Side-chain replacements in a minibinder against YjcQ

A tyrosine juts from a helix of the YjcQ protein of Erysipelothrix, with a phenylalanine one turn away and charged residues around the edges of the patch. A 92-residue minibinder meets this site mainly through two helices and a loop.

Target sequence: MKLNIDCVRDILLHLEHTEPTITFEDLSLNDLQNTNDIKECMDHLHKMHQANIVTLSSTDSENPSIQLTQNGKNLIEAVKDTNLYNEFKNEINQKYPIYTVEIFAYGLFAYRSTRYGY

Starting binder: SEDYKEIKEIAFDILVAAMMILRNNEEEAEVPLGDDILIVRRDKERGNFIATFKGKEYILYRDKDGFLFIKAAESGDKLKLDVPSDMLAKLQ

Predicted complex (target, then binder):
Amino acid sequence: MKLNIDCVRDILLHLEHTEPTITFEDLSLNDLQNTNDIKECMDHLHKMHQANIVTLSSTDSENPSIQLTQNGKNLIEAVKDTNLYNEFKNEINQKYPIYTVEIFAYGLFAYRSTRYGY
Amino acid sequence: SEDYKEIKEIAFDILVAAMMILRNNEEEAEVPLGDDILIVRRDKERGNFIATFKGKEYILYRDKDGFLFIKAAESGDKLKLDVPSDMLAKLQ
């Protein structure tokens, strides 16, 4: 299934403004739940964990604790730039198959470094 | 320089092709770019990728400090990629 990069961005922007560690239940109870399906949100959190963007820990697999890694913090700074993100999404996301958060992050940083002019 | 401008225009496609080669465990990828074709191939011996576009060669490599670059082979013109090194560890 193709990655929903809007979902990843929404989660990251939410995590930026929360406590360093937050549970999935607390994350899903915020405005994020009104824009994304709960199952989609959890699926993307696991994909973000696989890419070392977040750490997930829990005695309860349905309510993990979430913490940003340094890579997650670096990715936030890129996705916060709305013009960069929208240019990347409109030009690249449809042209190349982005299946993983690792490819998304790699692609966004590469796009910023090359075509965005910085 | 002409090489530097070309690197900036194709660098993204080189990087994506390299990642796809690694993900698919292949030796080469072809990327159509307009009327031309970008060919990226793996150099397992050096851990680099070699790109050919419009008869010129470019090298995607990591220097001794871990920074990622794309260099025009003939001129030596190069672009440093501002990507966190930890995120690109798999490209080595």

The tyrosine is target Y106, which touches binder L15 and M19 in helix 1 and binder L91 near the chain's end. All structures and outcomes here come from computation, and none has been measured. Each variant is compared with the parent, the best design up to that point. Replacements are always in the binder, and target residues are marked as such.

1. Could L15V+R23E raise the binder's affinity? Yes, the predicted gain is large. In helix 1, the smaller V15 keeps leucine's contacts with target Y106 and A110. R23 lies against target Y99 and I103, whereas E23 keeps the latter contact and hydrogen-bonds to target T100. The new bond may help, as may a closer fit of the helix, but their shares cannot be separated. Both replacements carry forward.

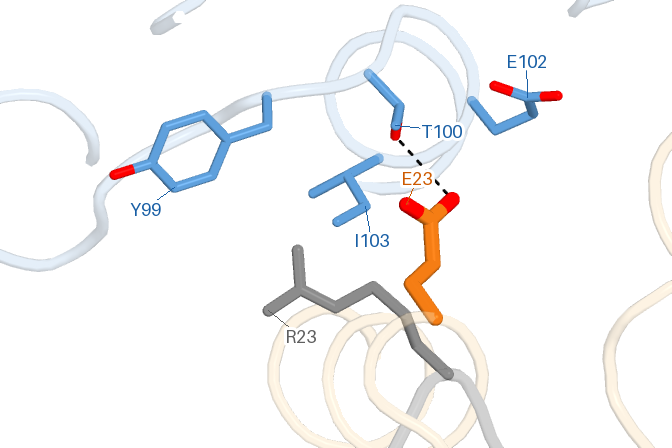
R23E beside target Y99, T100, E102 and I103, with the old side chain gray, the new one orange and target residues blue. In every panel, a dashed line is a polar contact in that particular model; a bond that most other predictions lack is treated as absent in the text.

2. Is M19G+P84I a better binder, a worse one or equivalent? Far worse, by prediction. M19 rests against target E102, I103 and Y106, while glycine only grazes target I103 and may also loosen the helix. In the loop, I84 keeps proline's contacts with target N74 and F109 and adds target N71, but neighboring V83 comes off target F109. Either change could be responsible, and the parent stays.

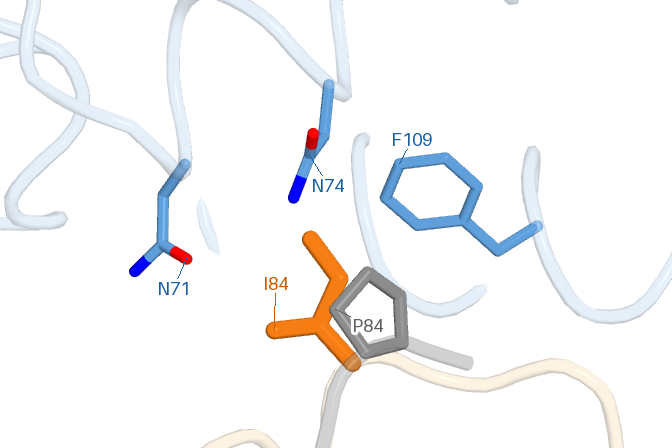
P84I with target N71, N74 and F109.

3. Is there any need to worry about binding with L33Q+V83I+L88A? No, predicted binding improves greatly. On strand 1, Q33 turns a glancing contact with target K95 into a hydrogen bond, a plausible benefit of placing an amide beside lysine. V83 touches target Y106 and F109, and I83 only the latter. In helix 2, A88 gives up a backbone hydrogen bond to target Y106. These losses leave the gain only partly explained. All three replacements join the parent.

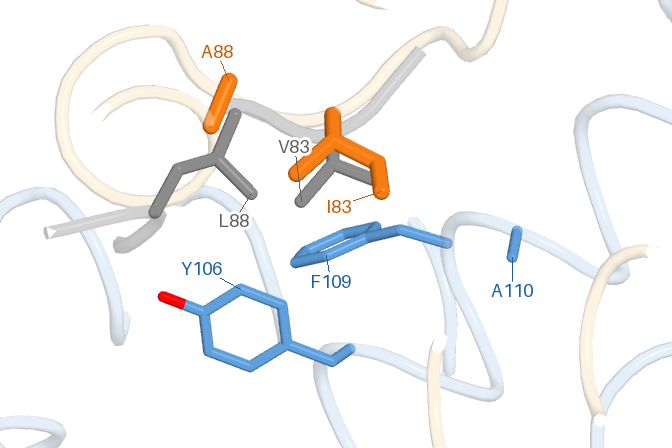
V83I+L88A with target Y106, F109 and A110.

4. Does D13G+K80S bind more tightly than the parent? No, modelled binding is far weaker. D13 in helix 1 forms a salt bridge with target K95 and a hydrogen bond to target Y96, and glycine makes neither. Position 80, on strand 6, only brushes target S113 and Y118 before and after, so losing the aspartate is the likelier cause. Neither replacement is kept.

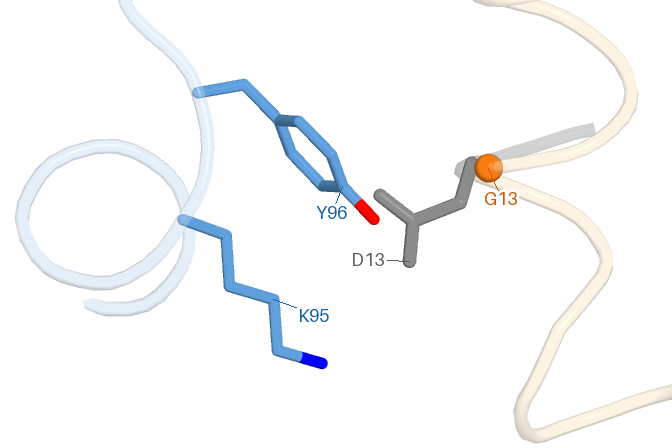
D13G with target K95 and Y96.

5. Does M20I+E23Q+Q33E strengthen, weaken or preserve binding? It weakens it, by this estimate. In helix 1, I20 retains target Y96 but loses methionine's reach to target I103. The other changes look favorable: Q23 replaces a like-charge approach to target E102 with hydrogen bonds to target T100 and E102, and E33 forms a salt bridge with target K95. Lost packing may outweigh these polar gains. The parent stands.

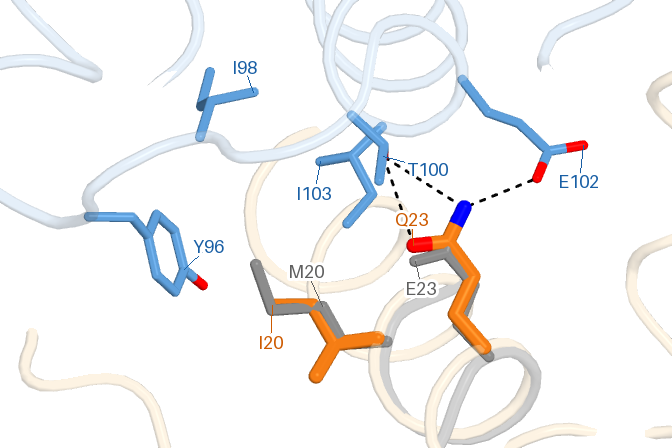
M20I+E23Q with target Y96, I98, T100, E102 and I103.

6. Could V16F+D82K boost affinity? No, it is expected to fall sharply. Loop residue D82 holds target R112 through a salt bridge and a backbone hydrogen bond. Lysine, sharing arginine's charge, loses both and turns toward target G117 and Y118. In helix 1, F16 adds target G107 to valine's contacts, but M20 leaves target Y96. Charge reversal and crowding are both plausible causes, and the variant is dropped.

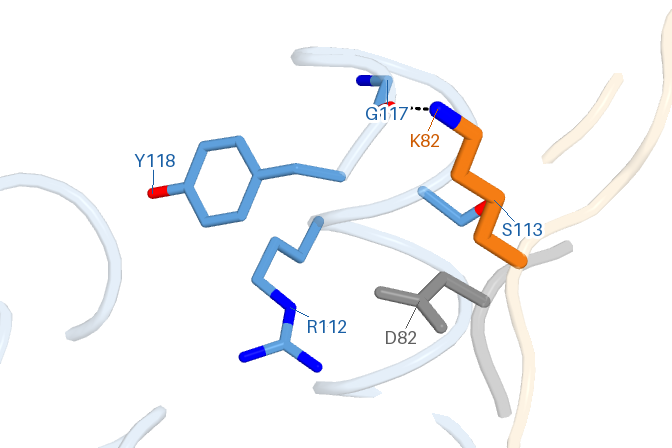
D82K with target R112, S113, G117 and Y118.

7. How does E23R+K80R+M87D compare: better, worse or equivalent? It is predicted to be much worse. M87 in helix 2 nestles among target N71, A105, Y106 and F109, whereas aspartate makes only a hydrogen bond to target N71. A short, charged side chain probably suits this largely nonpolar pocket poorly. R23 touches target T100 and I103 and R80 stays peripheral, though either could contribute. The parent is retained.

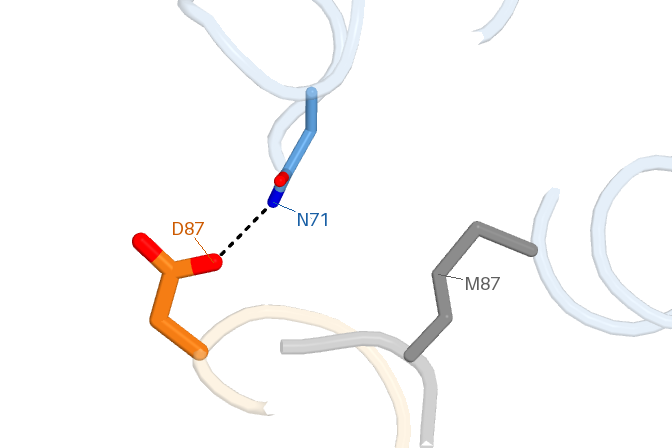
M87D beside target N71, with the old binder laid onto the new pose.

8. Should E23D+L91A raise concern about binding? Yes, binding is predicted to worsen greatly. Both side chains shorten, yet D23 still touches target I103 and A91 still touches target Y106. Elsewhere, V16 leaves target I103 and D86 loses its hydrogen bond to target N71. Alanine may cover the tyrosine less fully, but the contacts do not clearly explain so large a drop. Neither replacement is adopted.

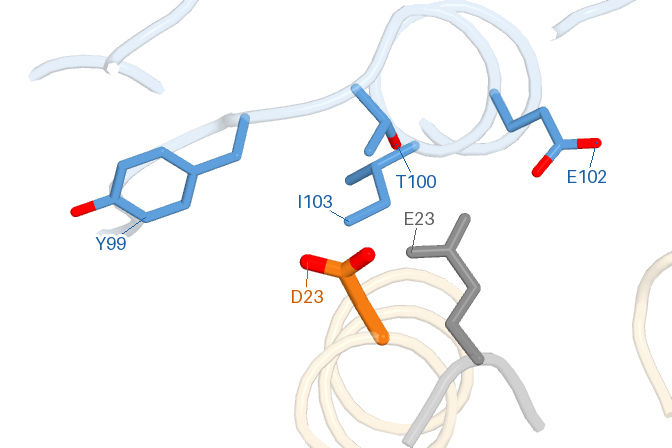
E23D with target Y99, T100, E102 and I103.

9. Does D82L+L91F hold the target more tightly than the parent? No, computed binding is essentially unchanged. L82 loses the links to target R112, keeps the backbone hydrogen bond to target S113 and lies against target S113 and Y118. F91 meets target Y106 as leucine does. The salt bridge thus seems dispensable here, perhaps offset by this packing and by new backbone hydrogen bonds from K8 and E9. The parent stays.

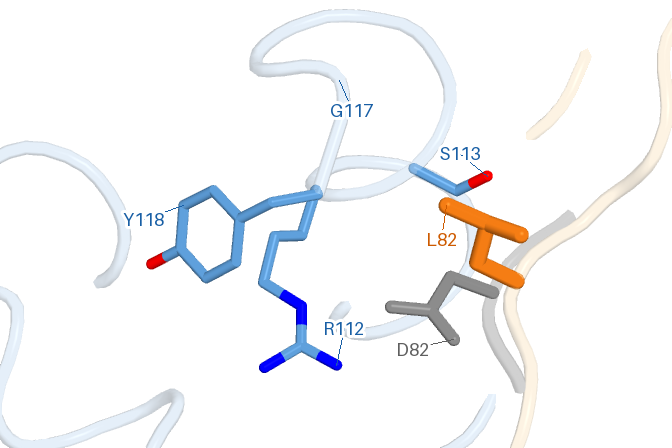
D82L with target R112, S113, G117 and Y118.

10. What is the best estimate for F12Y+V16I+K80Q: stronger, weaker or preserved binding? Preserved, according to the prediction. F12 in helix 1 sits among target F88, E91, G107 and Y111. Tyrosine keeps that seat and adds hydrogen bonds to target E91 and K95. I16 gains target I92 and G107, and Q80 makes a backbone hydrogen bond to target S113. The added contacts bring no clear benefit, possibly because the polar groups must shed water. The parent is unchanged.

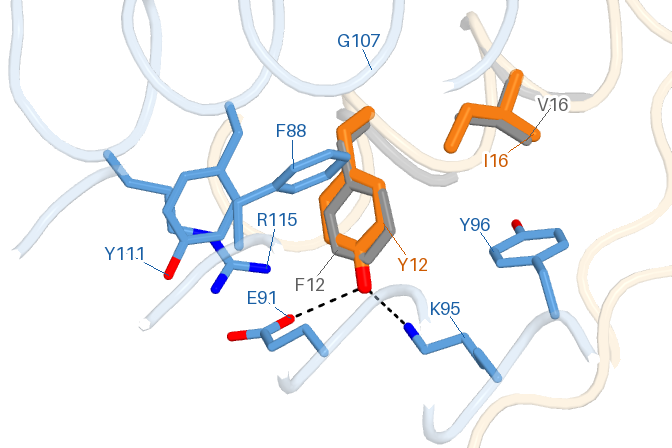
F12Y+V16I with target F88, E91, K95, Y96, G107, Y111 and R115.

11. Might V15Y+V16L increase affinity? No, the model predicts a large loss. Y15 puts a much bigger side chain against the same target Y106 and A110, while L16 exchanges target I103 for target I92. The hydrogen bonds from D13 to target Y96 and from Q33 to target K95 disappear, suggesting that the bulk shifts helix 1. Both valines remain.

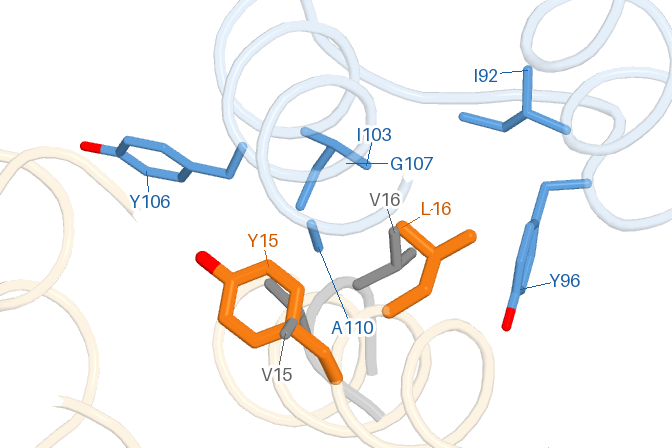
V15Y+V16L with target I92, Y96, I103, Y106, G107 and A110.

12. Is I83L+D86L+K90A better than, worse than or equivalent to the parent? Worse, as modelled. L83 keeps target F109 and adds target A110. In helix 2, however, L86 cannot make aspartate's hydrogen bond to target N71, and A90 loses lysine's salt bridge with target E102. Removing these polar links together may be costly, although no single replacement can be blamed. None carries forward.

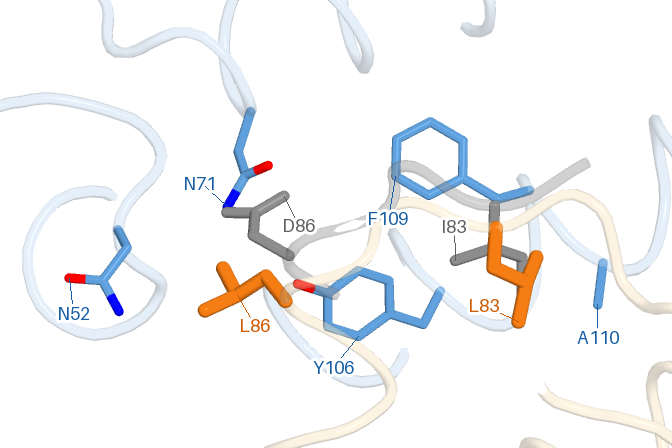
I83L+D86L with target N52, N71, Y106, F109 and A110.

13. Is M20I+L79F+M87Y a reason to worry about binding? Yes, binding is predicted to weaken. F79 on strand 6 settles against target S113 and T114, which leucine only skims. Y87 keeps methionine's contacts and hydrogen-bonds to the backbone of target N71, though D86 loses its bond to that residue. I20 again loses target I103, as does V16. The echo of variant 5 suggests, without proving, that methionine suits position 20. The parent stands.

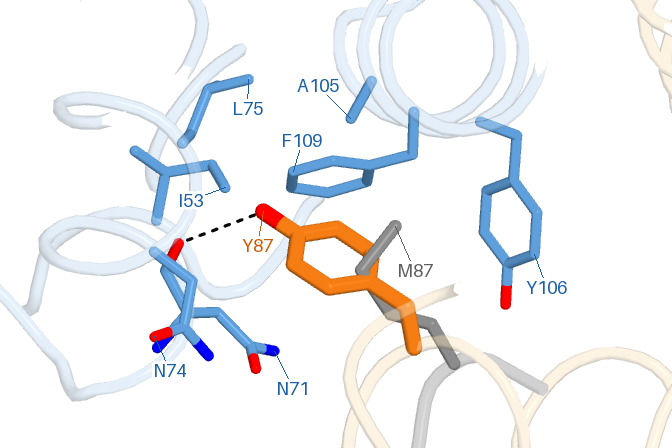
M87Y with target I53, N71, N74, L75, A105, Y106 and F109.

14. Does Y4F+M19Q+K80D bind more tightly than the parent? No, predicted binding is weaker. Early in helix 1, F4 lacks the hydroxyl that bonds to the backbone of target Y118. Q19 keeps target Y106 and adds target I103, but sets a polar amide against largely nonpolar neighbors. D80 loses an already faint contact. The first two changes seem the likelier causes, and the variant is set aside.

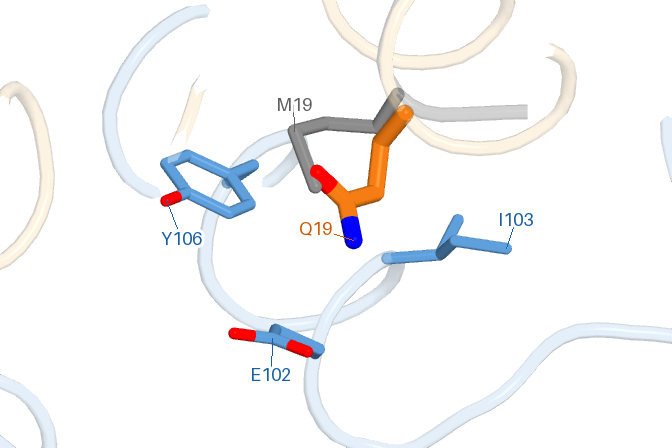
M19Q with target E102, I103 and Y106.

15. Would D13P+V16A+M87F strengthen, weaken or preserve binding? It is computed to weaken it. P13 touches target Y96 but loses aspartate's salt bridge and hydrogen bond, and proline tends to disrupt a helix. A16 leaves target Y96 and scarcely reaches target I103. F87 keeps methionine's contacts and adds target I53, so the loss more probably arises in helix 1. The parent is kept.

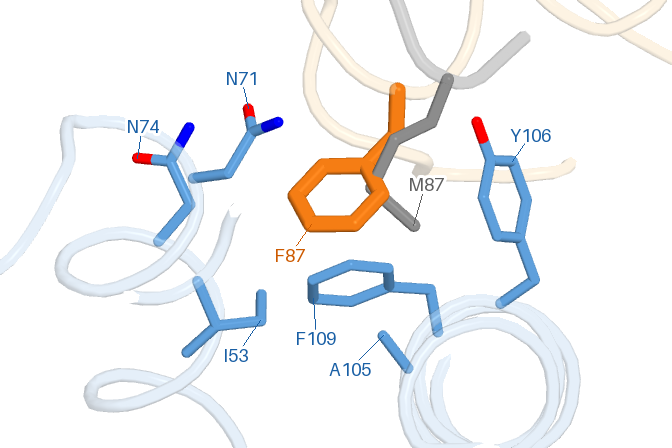
M87F with target I53, N71, N74, A105, Y106 and F109.

16. Could I83T+P84F+D86S improve affinity? No, a steep decline is predicted. The smaller, polar T83 loses its hold on target F109. F84 still meets that ring but trades target N74 for target N71, while M87 pulls away from target N71 and A105. S86 preserves the hydrogen bond to target N71, which points toward the two loop replacements as the cause. All three are discarded.

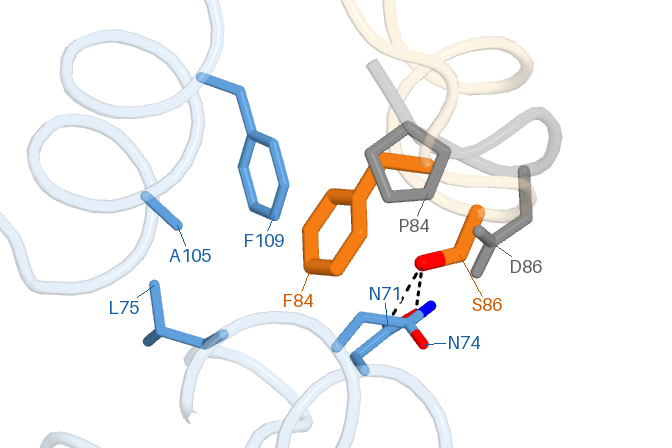
P84F+D86S with target N71, N74, L75, A105 and F109.

17. Does D86S+M87W+K90D make a better, worse or equivalent binder? About equivalent, by prediction. S86 hydrogen-bonds to target N71 and N74, and W87 extends methionine's contacts to target I53 and E102 and bonds to the backbone of target N71. D90 replaces the salt bridge to target E102 with a nearby like charge. Gains and losses may cancel, or each may be small. The parent stays.

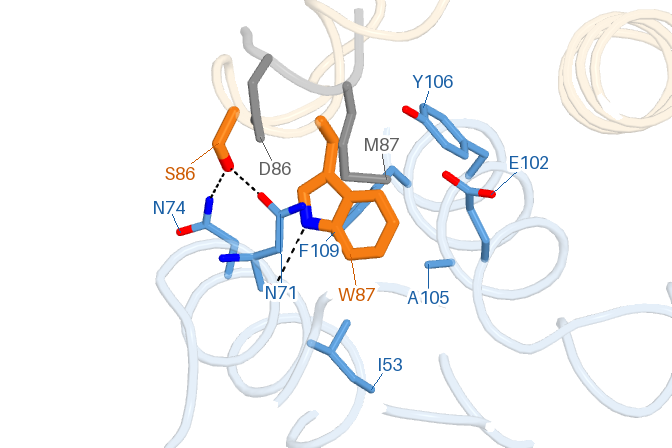
D86S+M87W with target I53, N71, N74, E102, A105, Y106 and F109.

The best design overall is variant 3, which carries L15V+R23E+L33Q+V83I+L88A. It is predicted to bind far better than the start, and its interface is modelled with confidence.

Final binder: SEDYKEIKEIAFDIVVAAMMILENNEEEAEVPQGDDILIVRRDKERGNFIATFKGKEYILYRDKDGFLFIKAAESGDKLKLDIPSDMAAKLQ

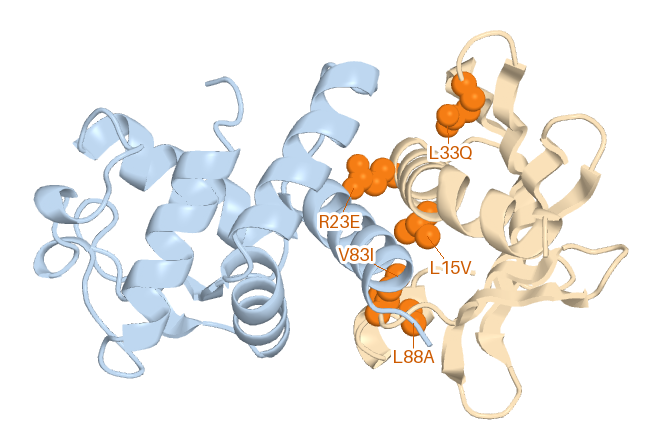
The final complex, with the target pale blue, the binder pale orange and side chains that differ from the start as orange spheres.

The predictions favor a closely fitted nonpolar face on binder helix 1: an aromatic ring at 12 against target F88 and Y111, compact valine at 15, valine or isoleucine at 16, and methionines at 19 and 20 reaching target Y106, Y96 and I103. In the second patch, they favor I83 and P84 against target F109, a large, mostly nonpolar residue at 87, and leucine or phenylalanine at 91 against target Y106.

Around this core, the favored polar residues are D13 and Q33 facing target K95, glutamate at 23 near target T100, and a hydrogen-bonding residue at 86 for target N71. The salt bridges from binder positions 82 and 90 appear replaceable when other contacts are added.

The predictions argue against glycine or proline at the contact positions of helix 1, bulky rings at 15, 16 or 84, shortened side chains at 19, 20 or 91, lysine at 82, and small polar or charged residues at 83 or 87. Because every variant combines replacements, each of these preferences is an inference, and added contacts alone do not ensure better predicted binding.